Mutations in a minibinder against cyanophage Pam3 gp18

The target was the cyanophage baseplate Pam3 plug gp18 domain-containing protein, and the sequence used may represent one domain of it. The binding site combined hydrophobic side chains from strands and a short helix with surrounding loops rich in polar and acidic residues.

Target sequence: MRIEIDKNKIPYVFTFKSGSEIYLLRIKHFKTNDRIYVDIMDEDGEILLENEKLICGRPLGWFMLEDDNKNINNDFLNCYIVPLAQDNKEIPVTFENFCETVFLEYFEIEEDEEDVE

Starting minibinder, 76 residues: SKVLEILKKYLPELSEAAYRQAKYLYEFAEMRSKKNGVKLLEKILERIANNMNLSPKQRKEFRERIKKVVEAVKNQ

In silico complex, binder last:
Amino acid sequence: MRIEIDKNKIPYVFTFKSGSEIYLLRIKHFKTNDRIYVDIMDEDGEILLENEKLICGRPLGWFMLEDDNKNINNDFLNCYIVPLAQDNKEIPVTFENFCETVFLEYFEIEEDEEDVE
Amino acid sequence: SKVLEILKKYLPELSEAAYRQAKYLYEFAEMRSKKNGVKLLEKILERIANNMNLSPKQRKEFRERIKKVVEAVKNQ
Repeated sequence: MRIEIDKNKIPYVFTFKSGSEIYLLRIKHFKTNDRIYVDIMDEDGEILLENEKLICGRPLGWFMLEDDNKNINNDFLNCYIVPLAQDNKEIPVTFENFCETVFLEYFEIEEDEEDVE
Repeated sequence: SKVLEILKKYLPELSEAAYRQAKYLYEFAEMRSKKNGVKLLEKILERIANNMNLSPKQRKEFRERIKKVVEAVKNQ
């Protein structure tokens, strides 16, 4: 599924609802390197993720795969949010291509009673 | 990695970028559980297939091979 973003409003904050959870997403554009960054907060404004650079094919929080961070739980969201290009390419996420050929996609996490032990 | 080997075995037509995306997302979701990793892997591979220039017959055959990847990853 796609997160709808108005790139002409960047920088801005909007409400993102996923299942029963409500998050605040702040979208930012850093002109010095022409890259898009995201903050994620809970509904009370508590920061869950800050200054995450959008990289095609990398889920928000991807740094948790690094050796020094492998013990960090990646369950700060109830979904996976991933910037993905239309043609499956790995290209820089820039202001020009953001919301044009590169989109912020999300994938719901489904669990049933069998998987909860 | 074993996931990359399985992907290349069953889905040899994927680009290197597609292999990296699938492997990376699988590993990220696997931090929660293997079942989460497998579920996200399947969803990503289906998205990749939808963005490929495949005939309807090729797309159906490709999706059958996605199921083989899912089963192989479940059993590793």

All structures and binding effects described here were estimated by computation, and experiments would be needed to confirm them.

In the starting model, binder helix 2 lay against target P59, W62, L65 and Y80, while helix 3 crossed target L84 and F107 and reached an acidic loop containing E110 and D112. Each mutant was made from, and compared with, the current lead: the best design so far, initially the starting sequence.

1. L25Y was predicted to impair binding severely. In binder helix 2, L25 had rested against target P59 and V82, and the tyrosine mutant could not be placed reliably on the target. A larger ring bearing a polar hydroxyl may have fitted poorly into a hydrophobic space suited to leucine.

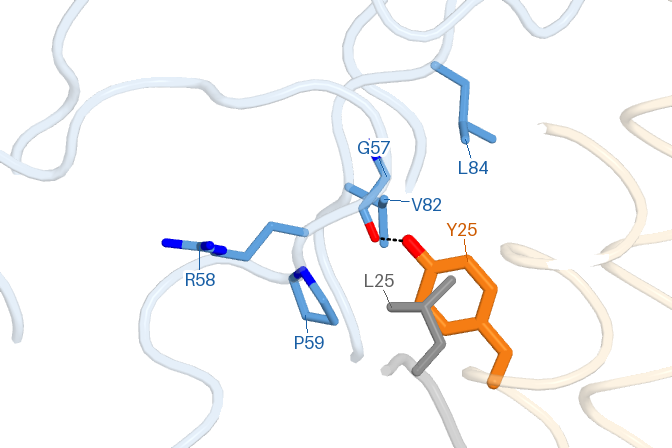
L25Y beside target P59 and V82, with the old side chain in gray, the new one in orange and target residues in blue. Each close-up shows one of several predicted models, with close polar atoms joined by dashes; the description keeps to bonds found in a majority of the models.

2. F28T, A29L and R32N together greatly impaired predicted binding. All lay in helix 2: F28 had nestled among target P59, W62, L65 and Y80, A29 had touched Y80, and R32 had hydrogen-bonded to the target backbone at N74 and L77. No dependable binding mode emerged. Loss of the ring, crowding by leucine and the shorter reach of asparagine were all possible causes.

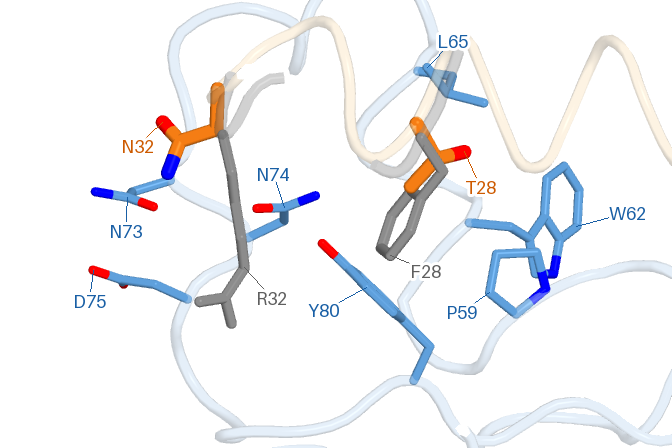
F28T and R32N, overlaid on the lead's pose, near target W62, N74 and Y80.

3. With F28S, M31S and R32M, binding was predicted to be much weaker, and the binder's position became uncertain. M31, also in helix 2, had extended the F28 patch by contacting target M64, L65 and N74. The serines probably left much of this surface uncovered, while methionine could not donate the side-chain hydrogen bonds of arginine.

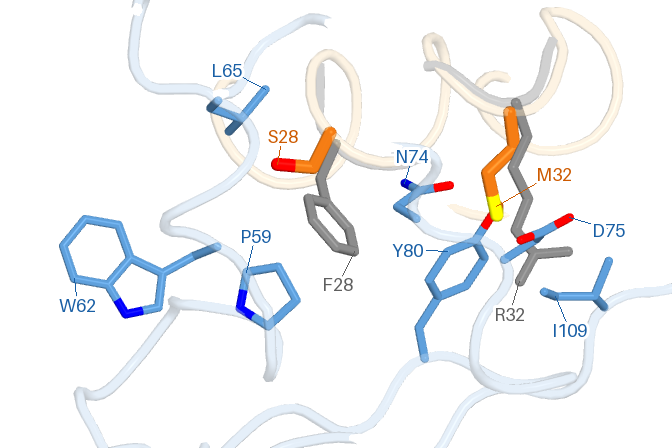
R32M and F28S, superimposed on the lead's pose, with target W62, L65, N74 and D75.

4. The combination of F28Y, A29Y and M31Y was predicted to impair binding heavily. The original residues had covered the target surface around L65, N74 and Y80, but contacts for their replacements could not be assigned with confidence. Three closely spaced tyrosines may have overcrowded this face of helix 2, even though position 28 stayed aromatic.

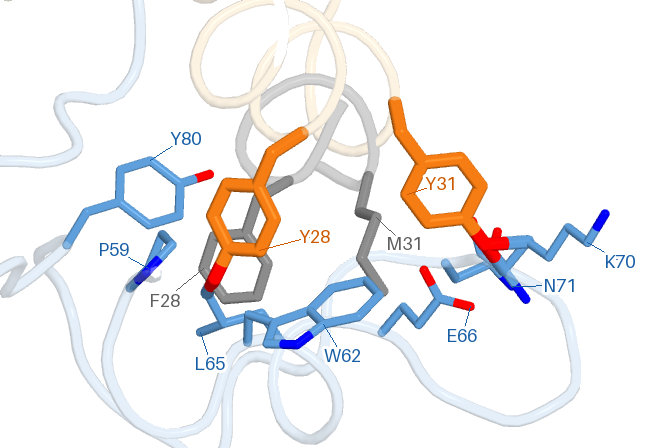
F28Y and M31Y near target P59, W62, L65 and Y80.

5. L25Y, F28I and K43R caused a large loss of predicted binding and gave no trustworthy complex. In helix 3, K43 had lain along target F107 and hydrogen-bonded to the E108 backbone, while L25 and F28 had both contacted target P59. Because L25Y was damaging alone, this mutant said little about the other two mutations.

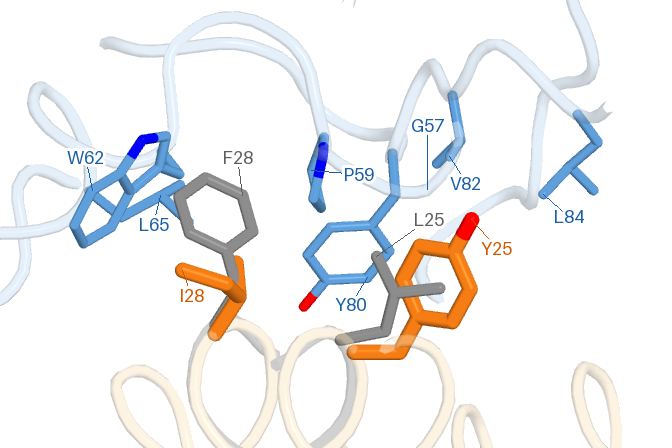
F28I and L25Y with target P59, W62, Y80 and V82.

6. For A17K, F28W and A29I, the prediction was a severe impairment of binding, without a well-defined pose. A17 in helix 2 had touched target E90, so lysine offered a complementary charge. Any benefit may have been outweighed by enlarging both F28 and A29, which already sat against target Y80.

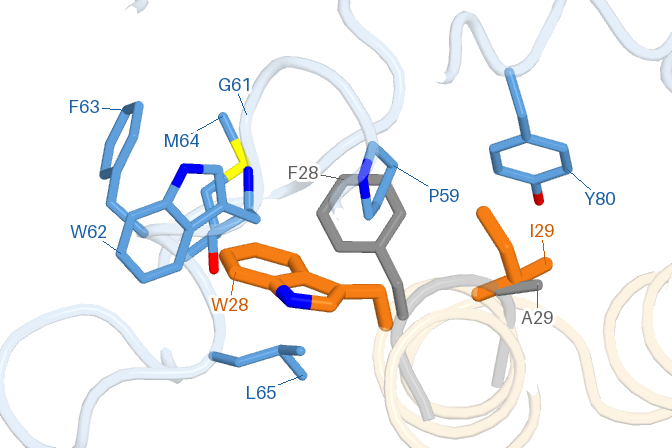
F28W and A29I, placed on the lead's pose, near target P59, W62 and Y80.

7. K35L was predicted to leave binding essentially unchanged. Early in helix 3, lysine had formed a salt bridge with target D112, and leucine still touched that residue without pairing with its charge. Binder Y24 also lost contact with target P59 and L65. The salt bridge therefore seemed dispensable, but the mutation offered no advantage and was not retained.

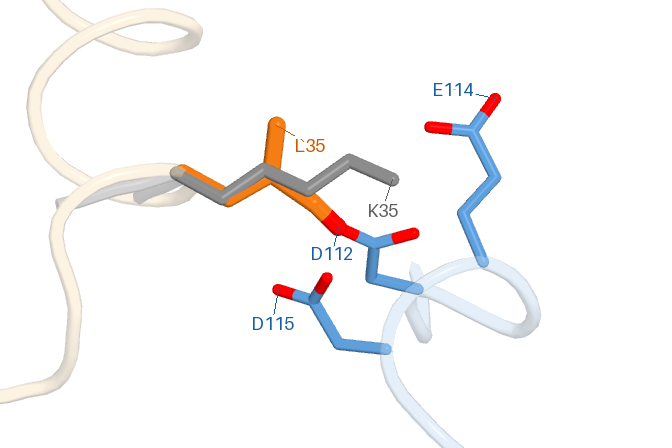
K35L beside target D112, E114 and D115.

8. Combining F28Q, A29M and K35R sharply impaired computed binding and left the interface unresolved. Arginine preserved the positive charge that had faced target D112. The likelier causes were a polar amide replacing the ring against target W62 and L65, and a longer side chain beside target Y80, although neither was tested separately.

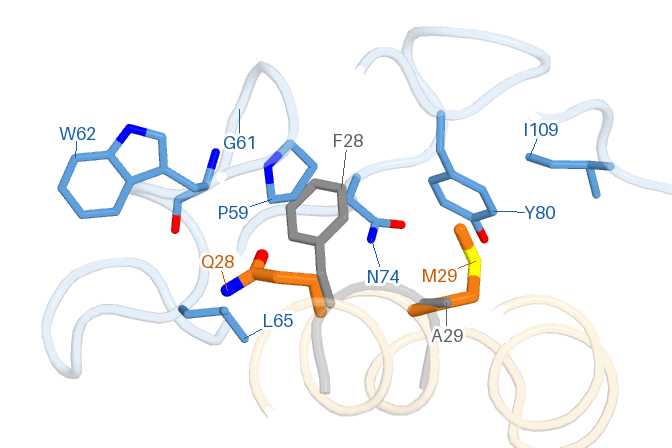
F28Q and A29M, overlaid on the lead's pose, with target W62, L65 and Y80.

9. L25K, R32K and M52H were predicted to impair binding greatly, and no reliable arrangement of the two chains was found. M52, in a binder loop, had made no steady target contact. More plausibly, a charge at position 25 was unfavorable against hydrophobic target P59 and V82, or lysine at 32 could not reproduce arginine's hydrogen bonds to the target backbone.

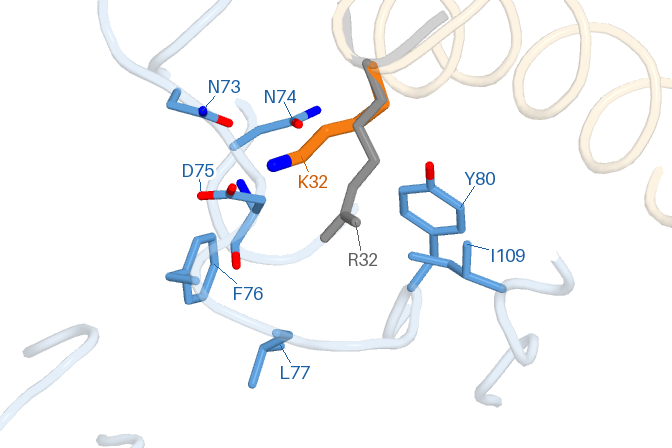
R32K, superimposed on the lead's pose, near target N74, D75 and L77.

10. M52H alone made little difference to predicted binding and was not carried forward. Neither side chain at this loop position engaged the target consistently, although some hydrogen bonds elsewhere were rearranged. This tolerance suggested that L25K, R32K or both had caused the loss in mutant 9.

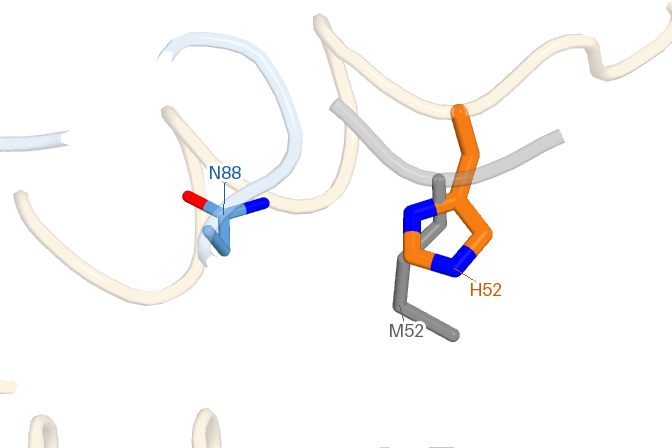
M52H shown with target N88.

11. The mutant carrying Q21Y, Y24W and L40K was expected to bind far less well, and its placement was uncertain. In helix 2, Q21 had hydrogen-bonded to the target N88 backbone and Y24 had covered target R58, P59, W62 and L65. In helix 3, L40 had bridged target Y80 and F107. Added bulk on helix 2 or a charge against those two rings could have accounted for the loss.

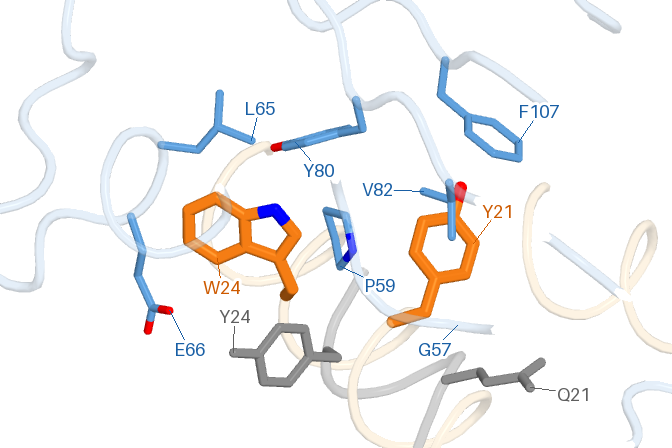
Y24W and Q21Y near target G57, P59 and L65.

12. E27D, R32M and N36Y strongly impaired predicted binding, yielding no credible pose. E27 in helix 2 had only grazed target L65, whereas R32 had hydrogen-bonded to the target backbone and N36, in helix 3, to target Y80. Disruption of these polar contacts was a reasonable explanation, but the individual effects could not be separated.

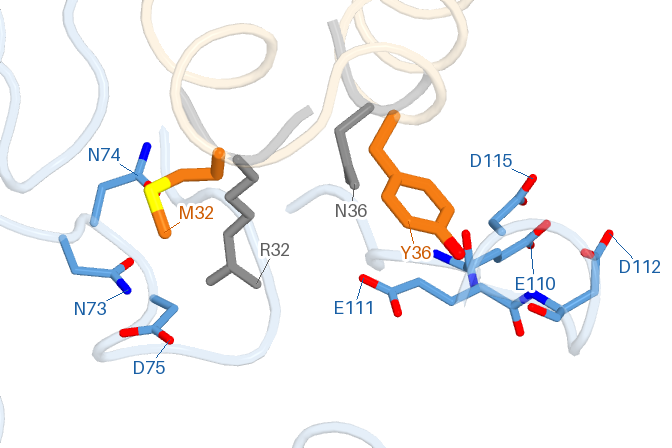
R32M and N36Y, placed on the lead's pose, with target N74, D75, E110 and D112.

13. R47E was predicted to impair binding. In helix 3, arginine had leaned on target L84 and formed a salt bridge with E105. Glutamate kept the L84 contact and reached target F107, but brought a negative charge close to E105. The binder shifted, and its Y24 lost contact with target R58, W62 and L65. Exchanging attraction for repulsion probably explained the decline.

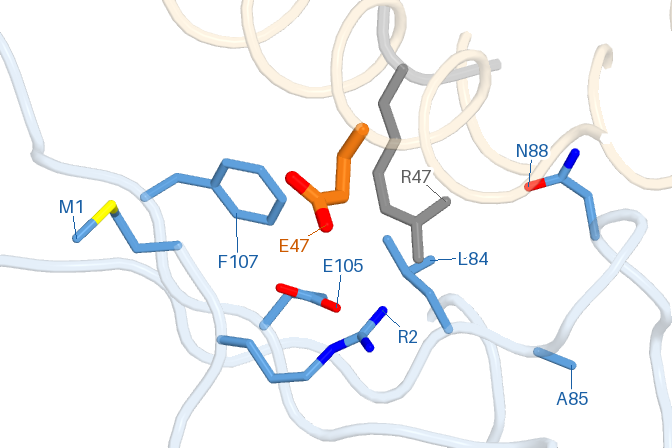
R47E beside target L84, E105 and F107.

14. A29Q produced a severe drop in predicted binding. The alanine methyl group on helix 2 had sat directly against target Y80, and the glutamine mutant could not be positioned confidently. There seemed to be little room here, consistent with the losses in mutants that included leucine, tyrosine, isoleucine or methionine at this position.

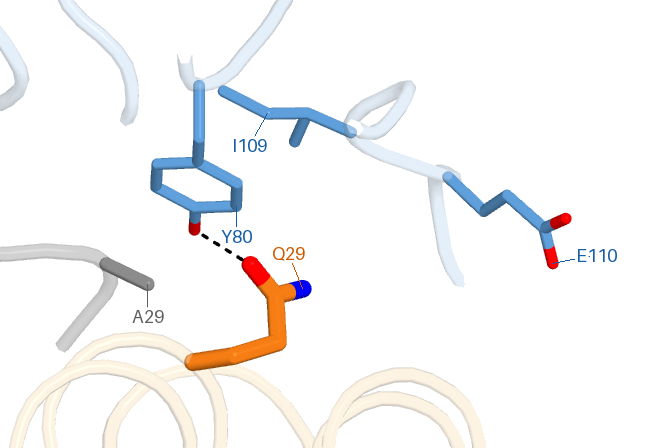
A29Q with target Y80, I109 and E110.

15. Together, L25I, E27P and I48V were predicted to impair binding greatly. Isoleucine at 25 only brushed target P59 and no longer engaged V82, while valine at 48 in helix 3 kept the contact with target N88. The pose shifted, and binder F28 lost its backbone hydrogen bond to target N74. Proline at 27 had no steady target contact but may have distorted helix 2, and isoleucine's different branching may also have loosened the fit.

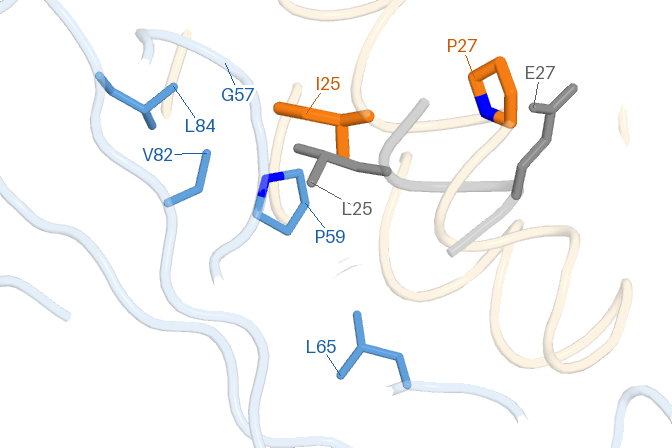
L25I and E27P near target P59, L65 and V82.

16. L25E, L40F and I48V left predicted binding far weaker, with no convincing model of the complex. Glutamate introduced a charge where leucine had met target P59 and V82, which would probably be costly to bury. Phenylalanine at 40 may also have crowded target Y80 and F107, and the effect of shortening I48 remained unknown.

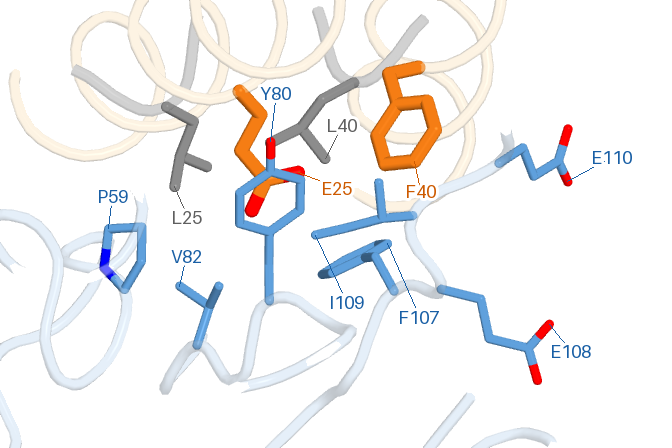
L25E and L40F with target P59, Y80, V82 and F107.

17. I44M was predicted to improve binding, and this mutant became the current lead. In helix 3, isoleucine had contacted target L84, whereas methionine reached both L84 and F107. Its longer, unbranched side chain probably adapted better to these hydrophobic strand residues. Contacts also changed elsewhere: binder L25 gained target Y80 and F107, while binder Y24 lost target R58, P59 and L65.

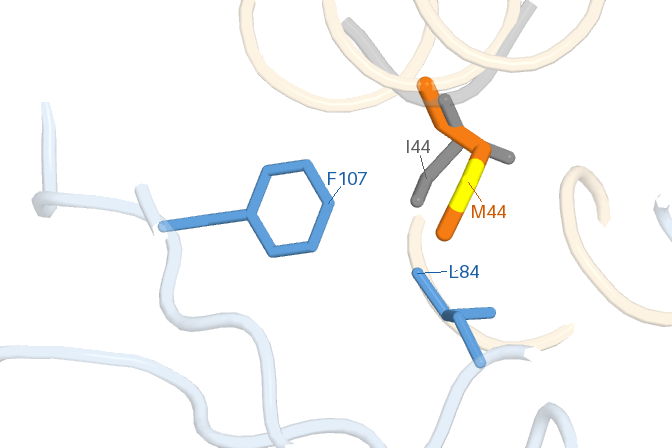
I44M beside target L84 and F107.

18. M31R, added to the I44M lead, impaired predicted binding and was set aside. In that lead, M31 had only skimmed target I72 and N74, whereas arginine lay against target L65 and hydrogen-bonded to its backbone. These local gains did not explain the outcome. A wider rearrangement, in which binder L25 exchanged target Y80 and F107 for P59 and V82, accompanied them.

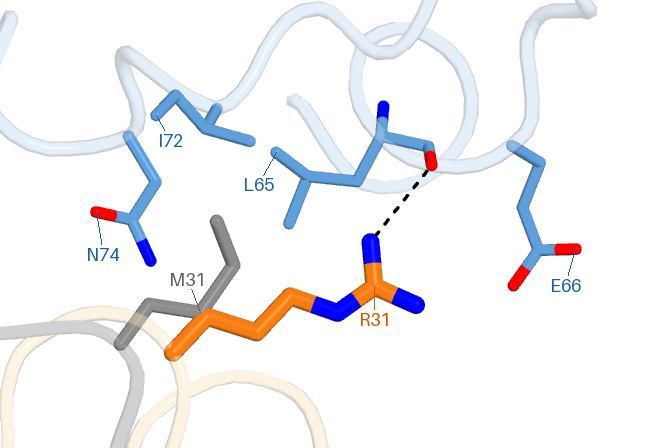
M31R near target L65, I72 and N74.

19. M31R, K35R and K43M, added to the I44M lead, were predicted to improve binding, and all were retained. R31 contacted target L65. R35 formed salt bridges with both target E110 and D112, where lysine had paired only with D112. M43 kept the contact with target F107 but gave up the salt bridge that K43 had made with E110 in that lead. Arginine at 35 may thus have taken over the acidic loop while methionine supplied a nonpolar partner for the ring. Since M31R alone had been unfavorable, the gain presumably depended on K35R, K43M or both.

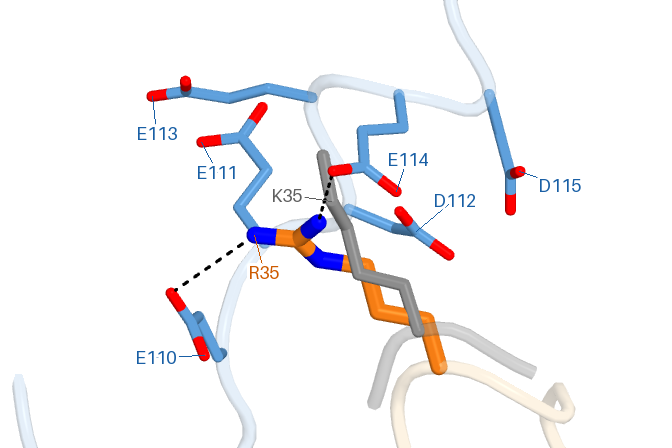
K35R beside target E110, E111 and D112.

Mutant 19 was the best design overall. It carried M31R, K35R, K43M and I44M, had a confidently modelled interface, and was predicted to bind better than the starting design.

Final sequence: SKVLEILKKYLPELSEAAYRQAKYLYEFAERRSKRNGVKLLEMMLERIANNMNLSPKQRKEFRERIKKVVEAVKNQ

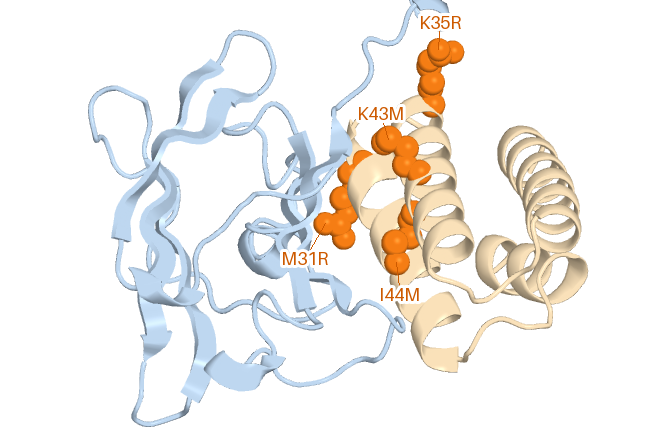
The final complex, with the target in pale blue, the binder in pale orange and side chains that differ from the start as orange spheres.

The predictions favored a closely fitted hydrophobic center. On binder helix 2, this meant leucine at 25 against target P59 and V82, a small alanine at 29 against Y80, and phenylalanine at 28 among P59, W62 and Y80. On helix 3, it meant leucine at 40 and methionines at 43 and 44 over target Y80, F107 and L84. Single mutations supported the choices at 25, 29 and 44, whereas 28, 40 and 43 were changed only in combinations.

Around this center, the predictions favored arginines facing acidic target residues: binder R47 with E105 and, less certainly, R32 with D75 and R35 with E110 and D112. Binder position 35 also tolerated leucine, and loop position 52 tolerated histidine. The clearest changes to avoid were tyrosine at 25, a larger side chain at 29 and a negative charge at 47. Combined mutants also argued against charges at 25 or 40, replacement of F28 or R32, and proline within helix 2.